# A Helical Minibinder Against Chromatiaceae Ferritin

Target, ferritin from Chromatiaceae: MATLADALQDAVEFERLSVRIYMDLATKVDSQVRPLLLRLVADSKADGEFLSDFAKSAELGKVPSPNLKFCLSDEASRQSVDPASLGDEPIEDDVLDYVEVREKLACNYYKYMLGQTRARPLQKLIVRLIETKSRHQEEVLSCSAALFLIF

Starting minibinder, 93 residues: RLTDDELREEFLEMAKDFLDYFKEKKDENGDDDDDDWEEVEEILIVLERLPSGAYRKLNHFFKKFPKNITNDDFKPRFERLIKFIKRFIERYF

Co-folded model of the target and the binder:
Amino acid sequence: MATLADALQDAVEFERLSVRIYMDLATKVDSQVRPLLLRLVADSKADGEFLSDFAKSAELGKVPSPNLKFCLSDEASRQSVDPASLGDEPIEDDVLDYVEVREKLACNYYKYMLGQTRARPLQKLIVRLIETKSRHQEEVLSCSAALFLIF
Amino acid sequence: RLTDDELREEFLEMAKDFLDYFKEKKDENGDDDDDDWEEVEEILIVLERLPSGAYRKLNHFFKKFPKNITNDDFKPRFERLIKFIKRFIERYF
């Protein structure tokens, strides 16, 4: 059980971790996967900043703070998404599988979080996060297709 | 601009040509792994039965199916195509 404030701060740390993971993976690949990872870095950094700004704002104090069943980091741990398992020379398709799982779990968590609040400013932020994670999943498909066509 | 039916026919013809080539190379190498062929046939059945709008979405991800595949390139390209198709189906269906 966590408060909404705890869940927002946890989501900030999740997005900051995504920046580190995706940047590290970007140093290890040379293909069409690298531009994808760099876009994910930029988007995760921006989303972490939006979450952090809201979590620190007076707007948070105006929002009812229900208890949530779990945080995003709990979901990430449950799905055993460990980037270290990819190694120092990861195969591009394994990187895409990792990204797909991580972005999908974040998208699903933000959909859960959206259902836990009726505060419109927070709903607007969460909808943006959902849209970003959904777009990233489609970009994985585009990159997967590009890997096939370039060979 | 092609209709959805025309996109379907073009995509399936391309996929069939690729799989005919795969079958020829598998037979030449004496590879009789029925599991690989069974998975391919299952994927073709799914591809043939997609809703009409799906082929325009598939075309968005593909511009041209490669036609010149050597034995050295074939298996990795085939595996990447299968990975893409599985990801596409899981995302949208």
């Amino acid at each position: 059980m966590a408060t909404l404030a705890d869940a927002l701060q946890d989501a900030v740390e999740f997005e900051r971790l995504s920046v580190r993971i995706y940047m590290d993976l970007a140093t290890k690949v040379d293909s069409q996967v690298r531009p994808l990872l760099l876009r994910l870095v930029a988007d995760s950094k921006a989303d972490g900043e939006f979450l952090s700004d809201f979590a620190k704002s007076a707007e948070l104090g105006k929002v009812p703070s229900p208890n949530l069943k779990f945080c995003l980091s709990d979901e990430a741990s449950r799905q055993s998404v460990d980037p270290a398992s990819l190694g120092d020379e990861p195969i591009e398709d394994d990187v895409l599988d990792y990204v797909e799982v991580r972005e999908k779990l974040a998208c699903n968590y933000y959909k859960y979080m959206l259902g836990q609040t009726r505060a419109r400013p927070l709903q607007k932020l969460i909808v943006r996060l959902i849209e970003t994670k959904s777009r990233h999943q489609e970009e994985v498909l585009s990159c997967s297709a590009a890997l096939f066509l370039i060979f | 601009r092609l209709t959805d039916d025309e996109l379907r026919e073009e995509f399936l013809e391309m996929a069939k040509d690729f799989l005919d080539y795969f079958k020829e190379k598998k037979d030449e190498n004496g590879d009789d792994d029925d599991d690989d062929w069974e998975e391919v046939e299952e994927i073709l059945i799914v591809l043939e039965r997609l809703p009409s709008g799906a082929y325009r979405k598939l075309n968005h991800f593909f511009k041209k199916f490669p036609k010149n595949i050597t034995n050295d390139d074939f298996k990795p390209r085939f595996e990447r195509l299968i990975k893409f198709i599985k990801r596409f189906i899981e995302r949208y269906f």

The site lay on two helical stretches of the target. One carried the acidic D93, D97 and E100, along with L96 and K104. The other ran from E138 through a largely nonpolar surface, where the small S144 and A145 lay between the bulkier L141 and F148, and led to the terminal F151. The starting binder met this surface with helix 4, part of helix 3 and the loop between them.

All structures and binding effects described here came from computation, not measurement. Each mutant was made from, and compared with, the best design up to that point, called the template.

## 1. F84->L

Binder F84, in helix 4, rested against target L141, S144 and A145. Much weaker binding was computed for F84->L, and the mutant could not be placed reliably on the target. Leucine is hydrophobic too, so the loss suggested that the size or flat shape of the ring mattered.

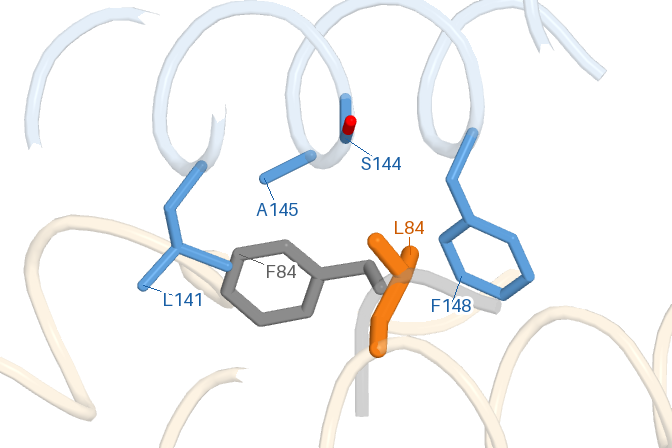
F84->L beside target L141, S144, A145 and F148, with the old side chain gray, the new one orange and target residues blue. Only one of the repeated predictions is pictured each time, with dashes for its possible hydrogen bonds; the text follows the consensus of the predictions, so the two can differ.

## 2. R77->M/K83->H/R87->H

In binder helix 4, R77 touched target F148 and F151, K83 paired with target D97, and R87 formed salt bridges to target D93 and D97. Engineered into the template, these changes greatly loosened predicted binding. No dependable complex emerged. Histidine is short and mostly uncharged at neutral pH, so lost salt bridges were a likely cause, although the individual effects could not be separated here.

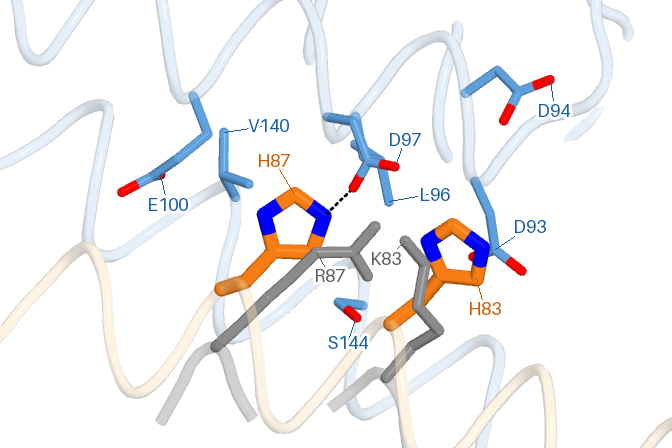
R87->H and K83->H near target D93, L96, D97, E100 and S144.

## 3. L81->Y

Binder L81, in helix 4, lay against target F148. Predicted binding after L81->Y was about the same, and the template kept its leucine. Tyrosine touched the same target ring, which suggested room for a larger side chain but little to gain from this one.

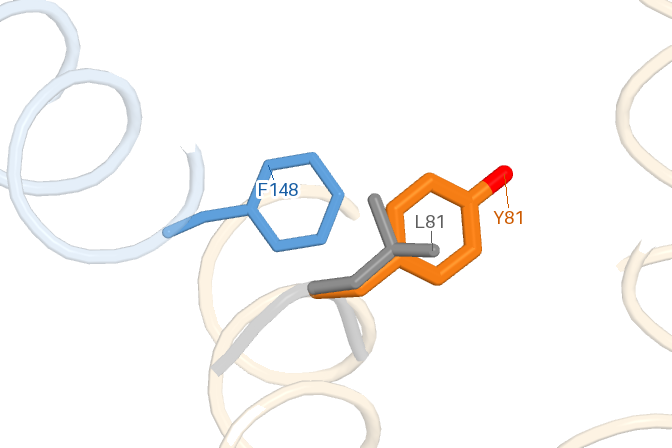
L81->Y beside target F148.

## 4. F84->N

This change put a small amide in place of the binder ring covering target L141, S144 and A145. In the model, F84->N appeared to impair binding severely, and the binder's position became uncertain. Asparagine probably covered too little of the patch, and its polar group would be costly to bury.

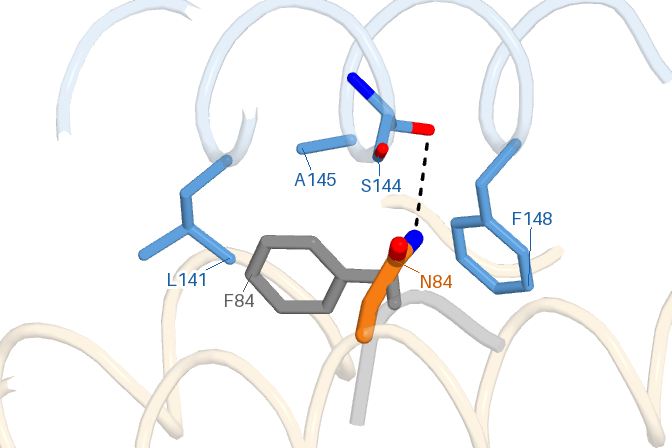
F84->N with target L141, S144, A145 and F148.

## 5. R87->E

Besides pairing with target D93 and D97, binder R87 hydrogen-bonded to the target's S144 and D93 backbone and lay along its L96 and E100. By the model's reckoning, the R87->E mutant was a far weaker binder than the template. It had no well-defined bound arrangement. A carboxylate would be expected to forfeit the salt bridges and to repel the surrounding acids.

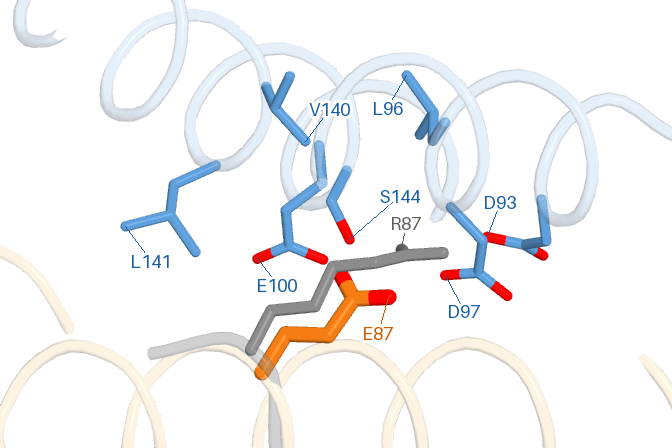
R87->E laid onto the template's pose, near target D93, D97, E100 and S144.

## 6. H60->E/R77->M/F84->Y

Binder H60, in helix 3, only grazed target E138. Binder R77 touched target F148 and F151, and binder F84 covered target L141, S144 and A145. The calculation gave weaker binding for the combined changes.

Binder M77 and Y84 kept the packing partners of the old residues, while E60 had no lasting contact. Binder K57 gained a salt bridge to target E138, but binder F61 traded target L141 for F148, binder F62 left target F148, and binder R80 lost its salt bridge to target E92. The tyrosine hydroxyl may have shifted the fit, though no change was tested alone.

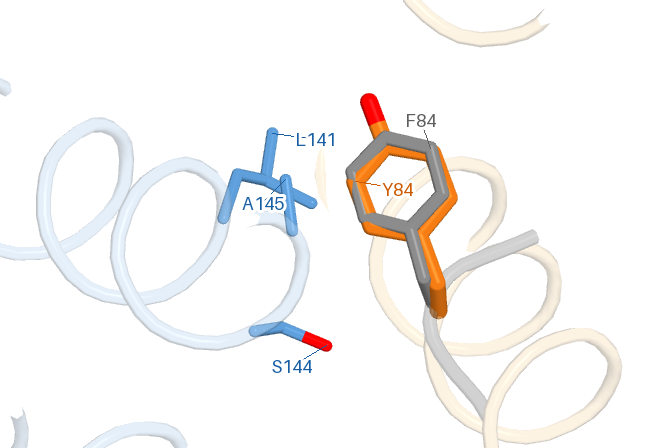
F84->Y against target L141, S144 and A145.

## 7. R87->H

Here histidine replaced binder R87, the partner of target D93, D97 and S144, with nothing else altered. Introduced into the template, R87->H was predicted to loosen binding sharply. The model found no convincing placement, probably because histidine lacked the reach and charge of arginine. This change alone could have accounted for the loss in mutant 2.

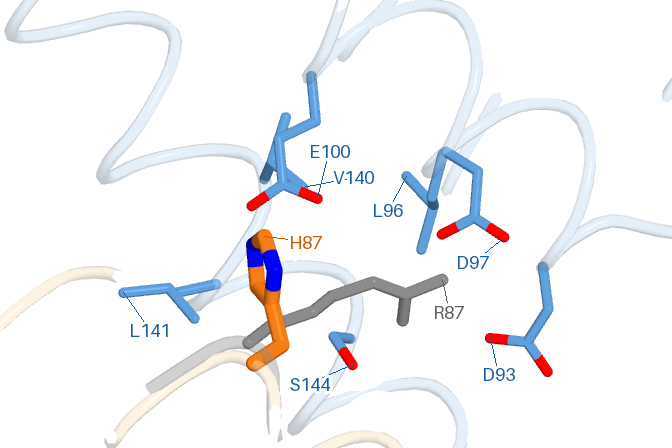
R87->H laid onto the template's pose, with target D93, L96, D97 and S144.

## 8. R77->M/F84->I/E90->K

Along binder helix 4, R77 met target F148 and F151, F84 met target L141, S144 and A145, and E90 formed a salt bridge with target K104. Modelled binding after the three changes was far weaker, and no contacts could be assigned with confidence. Branched isoleucine may have fitted the ring's place poorly, and the new lysine may have repelled target K104, but neither effect was isolated.

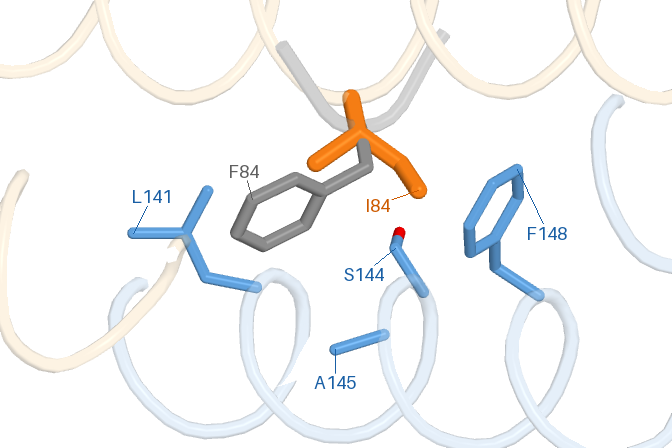
F84->I beside target L141, S144, A145 and F148.

## 9. R87->K

This change kept a positive charge where binder R87 engaged target D93, D97 and S144. R87->K appeared to impair predicted binding, though less severely than glutamate or histidine had. The bound geometry was again unresolved. Charge thus seemed to supply only part of what was needed, with the rest plausibly coming from arginine's longer reach and its flat guanidinium group, which can hydrogen-bond in several directions.

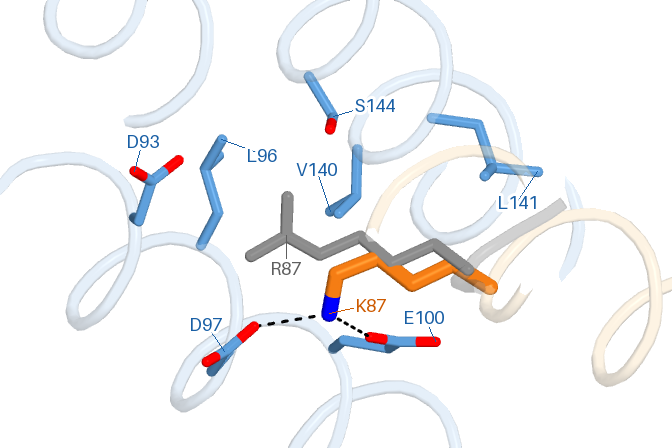
R87->K among target D93, D97, E100 and S144.

## 10. F65->V

Binder F65, in the loop after helix 3, leaned on target F148. By the model's estimate, the F65->V mutant was a stronger binder than the template, and it became the new template.

Valine itself made no steady contact with the target. Neighbouring binder P66 gained contact with target L149, while binder R77 lost its hydrogen bond to the backbone of target F148. A smaller side chain may have let the loop settle better, but the contacts did not clearly explain the gain.

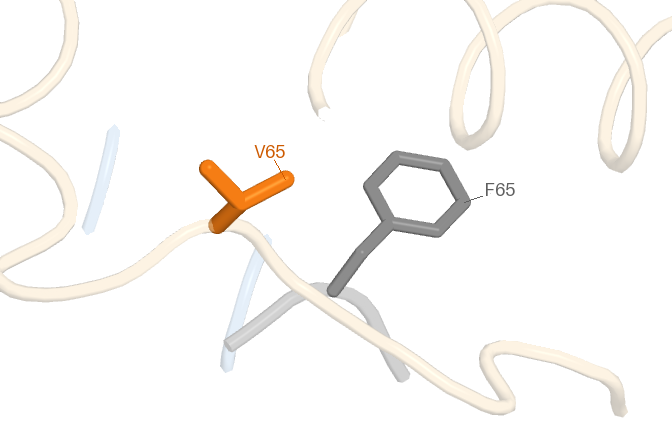
F65->V, with the old binder laid onto the new pose and no target residue near enough to be drawn.

## 11. D4->A/R77->M/R91->F

Binder D4, in helix 1, had no regular partner on the target. Binder R77 touched target F148 and F151, now hydrogen-bonding to the latter's backbone. Binder R91, late in helix 4, hydrogen-bonded to target S134 and lay against target Q137 and L141. Much tighter binding was computed for this combination, and all three changes joined V65 in the template.

Binder A4 stayed out of the interface, M77 retained the packing against target F148 and F151, and F91 rested on target E138 and L141. Binder K57 gained a salt bridge to target E138, and binder F88 regained contact with target L141 as binder Y92 lost it. Better nonpolar cover of target L141 was a plausible reason, but no single change could be credited.

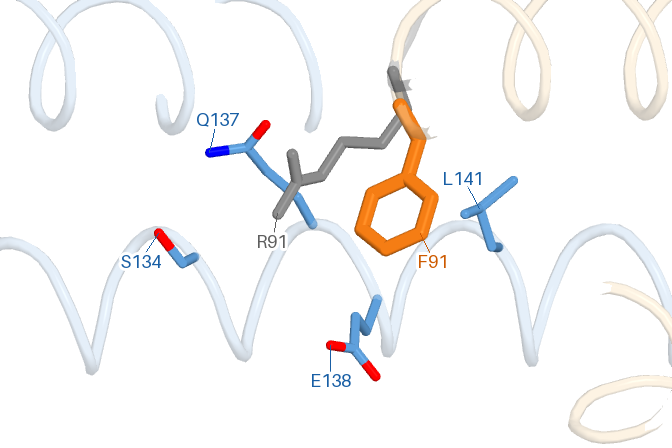
R91->F with target S134, Q137, E138 and L141.

## 12. R80->S

Binder R80, in helix 4, spanned both parts of the site, pairing with target D93, hydrogen-bonding to the backbone of target L147, and lying against target L147 and F148. Built into the template, R80->S greatly loosened modelled binding.

Serine hydrogen-bonded to target D93 and still touched target F148, but the salt bridge and the hold on target L147 were gone. Binder K57, F62 and P66 also lost contacts. Serine was probably too short to tie the acidic and nonpolar surfaces together.

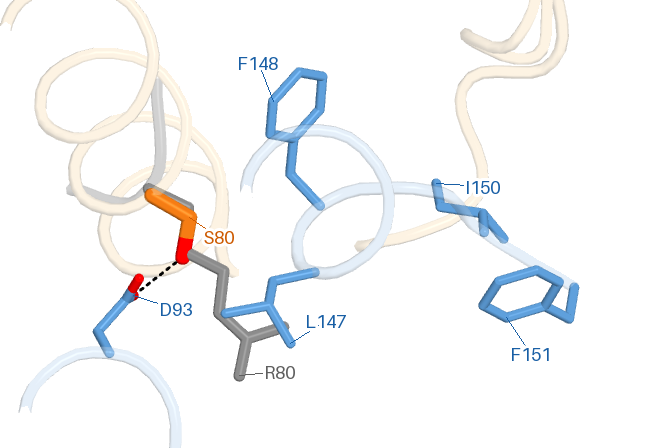
R80->S near target D93, L147, F148 and F151.

## 13. F88->T

Binder F88, one helical turn from F84, pressed on target L141. Computed binding after F88->T was much weaker. Threonine scarcely reached that leucine, binder F61 moved from target L141 and S142 to target A145, F148 and L149, and binder M14 lost contact with target F148. The ring at 88 therefore seemed both to cover the target and to hold neighbouring binder side chains in place.

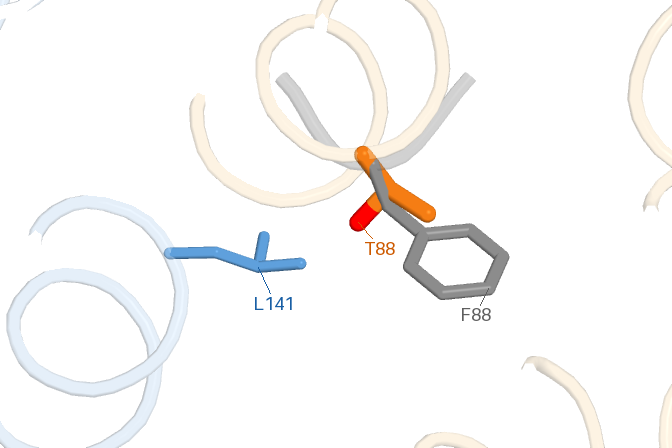
F88->T beside target L141.

## 14. P76->A

Binder P76, early in helix 4, sat against target F151. P76->A appeared in the calculation to impair binding greatly. Alanine only brushed that ring, and binder M14, K57 and P66 lost their respective contacts with target F148, E138 and L149. Proline stacks well on aromatic rings and restricts the backbone, and either property might have steadied the wider interface.

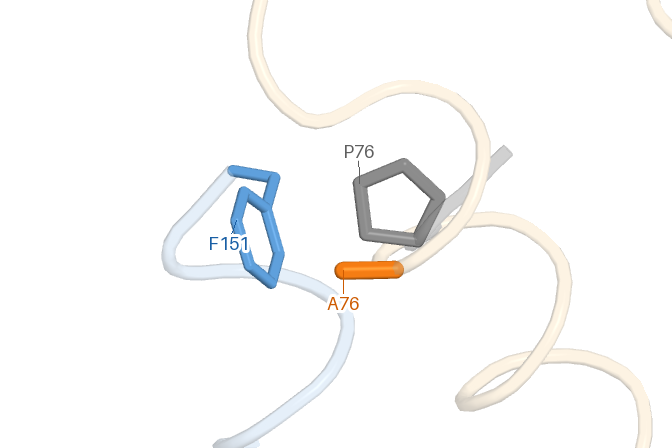
P76->A beside target F151.

## 15. F84->L

The change from mutant 1 recurred in the current template, where binder F84 still covered target L141, S144 and A145. As the model judged it, the F84->L mutant was a far weaker binder than the template. Once more it lacked a trustworthy docked structure. The gains made elsewhere had evidently not made the ring dispensable.

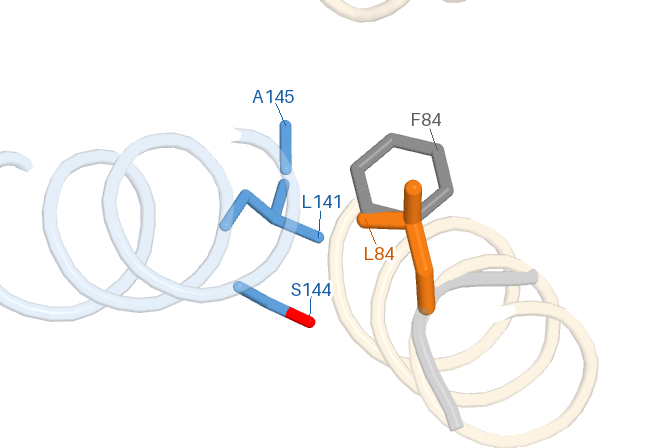
F84->L with target L141, S144 and A145.

## 16. F61->M

Binder F61 reached from helix 3 to target L141 and S142. The computed result for F61->M was much weaker binding, with no settled position on the target. Methionine is nonpolar but flexible, so a rigid ring may have been needed to brace this side of the interface.

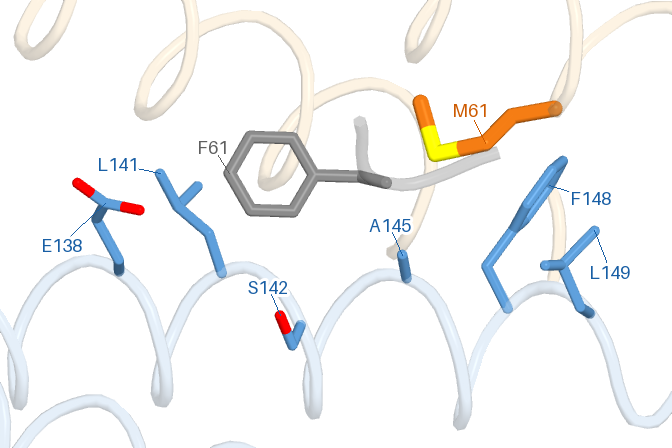
F61->M laid onto the template's pose, near target E138, L141, S142 and A145.

## 17. F84->W

This change enlarged the binder ring that lay over target L141, S144 and A145. Placed in the template, F84->W was predicted to loosen binding drastically. The complex could not be modelled with any certainty. Aromatic character alone seemed insufficient, and the indole was probably too bulky for the space.

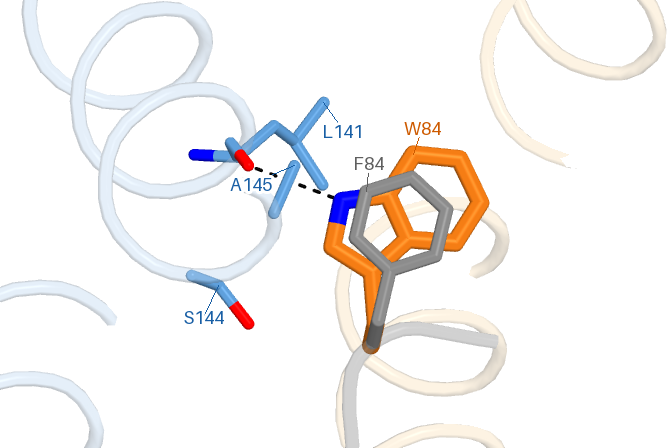
F84->W against target L141, S144 and A145.

## 18. F84->L/K86->R/E90->N

In binder helix 4, F84 covered target L141, S144 and A145, K86 had no persistent target contact, and E90 now only skimmed target K104. Predicted binding after these changes was far weaker.

Binder L84 touched target S144 and A145 but missed L141. Binder R86 remained unengaged, while N90 hydrogen-bonded to target E100 and made a backbone hydrogen bond with target K104. Contacts from binder helix 3 and the loop were also rearranged. Given mutant 15, the leucine was the likeliest cause, and the new polar contacts apparently could not offset it.

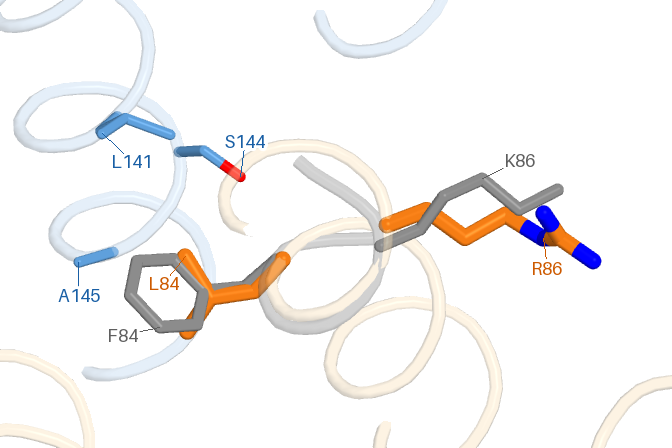
F84->L and K86->R, shown with target L141, S144 and A145.

## The resulting design

Mutant 11 was the best design overall, carrying D4->A/F65->V/R77->M/R91->F relative to the start. It was predicted to bind far more strongly than the starting binder, through a confidently modelled interface.

Final sequence: RLTADELREEFLEMAKDFLDYFKEKKDENGDDDDDDWEEVEEILIVLERLPSGAYRKLNHFFKKVPKNITNDDFKPMFERLIKFIKRFIEFYF

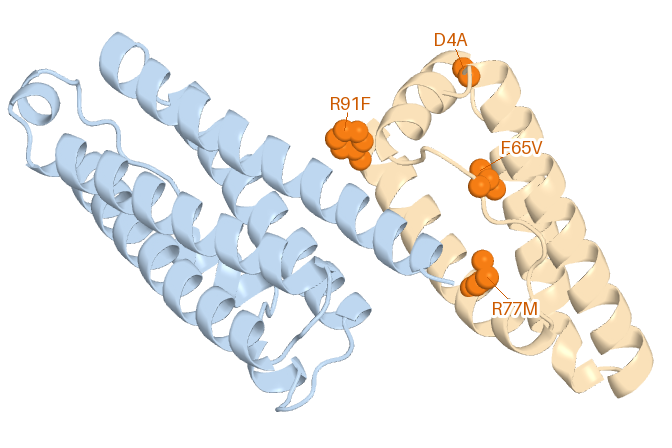
The final complex, with the target pale blue, the binder pale orange and the side chains that differ from the start as orange spheres.

## What the target wanted from a binder

Around target L141, the predictions favored a cluster of binder phenylalanines at 61, 84 and 88. Position 84 appeared to need a close fit, since leucine, asparagine and tryptophan each cost heavily, and combinations containing isoleucine or tyrosine also lost ground. Facing target D93 and D97, the predictions favored arginine at binder 87, where even lysine fell short. They also favored arginine at binder 80, linking target D93 to L147, and proline at binder 76 against target F151.

There was more latitude around this core. Binder 81 accepted leucine or tyrosine, valine was preferred to phenylalanine at 65, and M77 and F91 were favored as a set with A4. The changes to avoid, on these predictions, were those that shrank or reshaped the central rings, replaced P76, or took reach or positive charge from R80 and R87.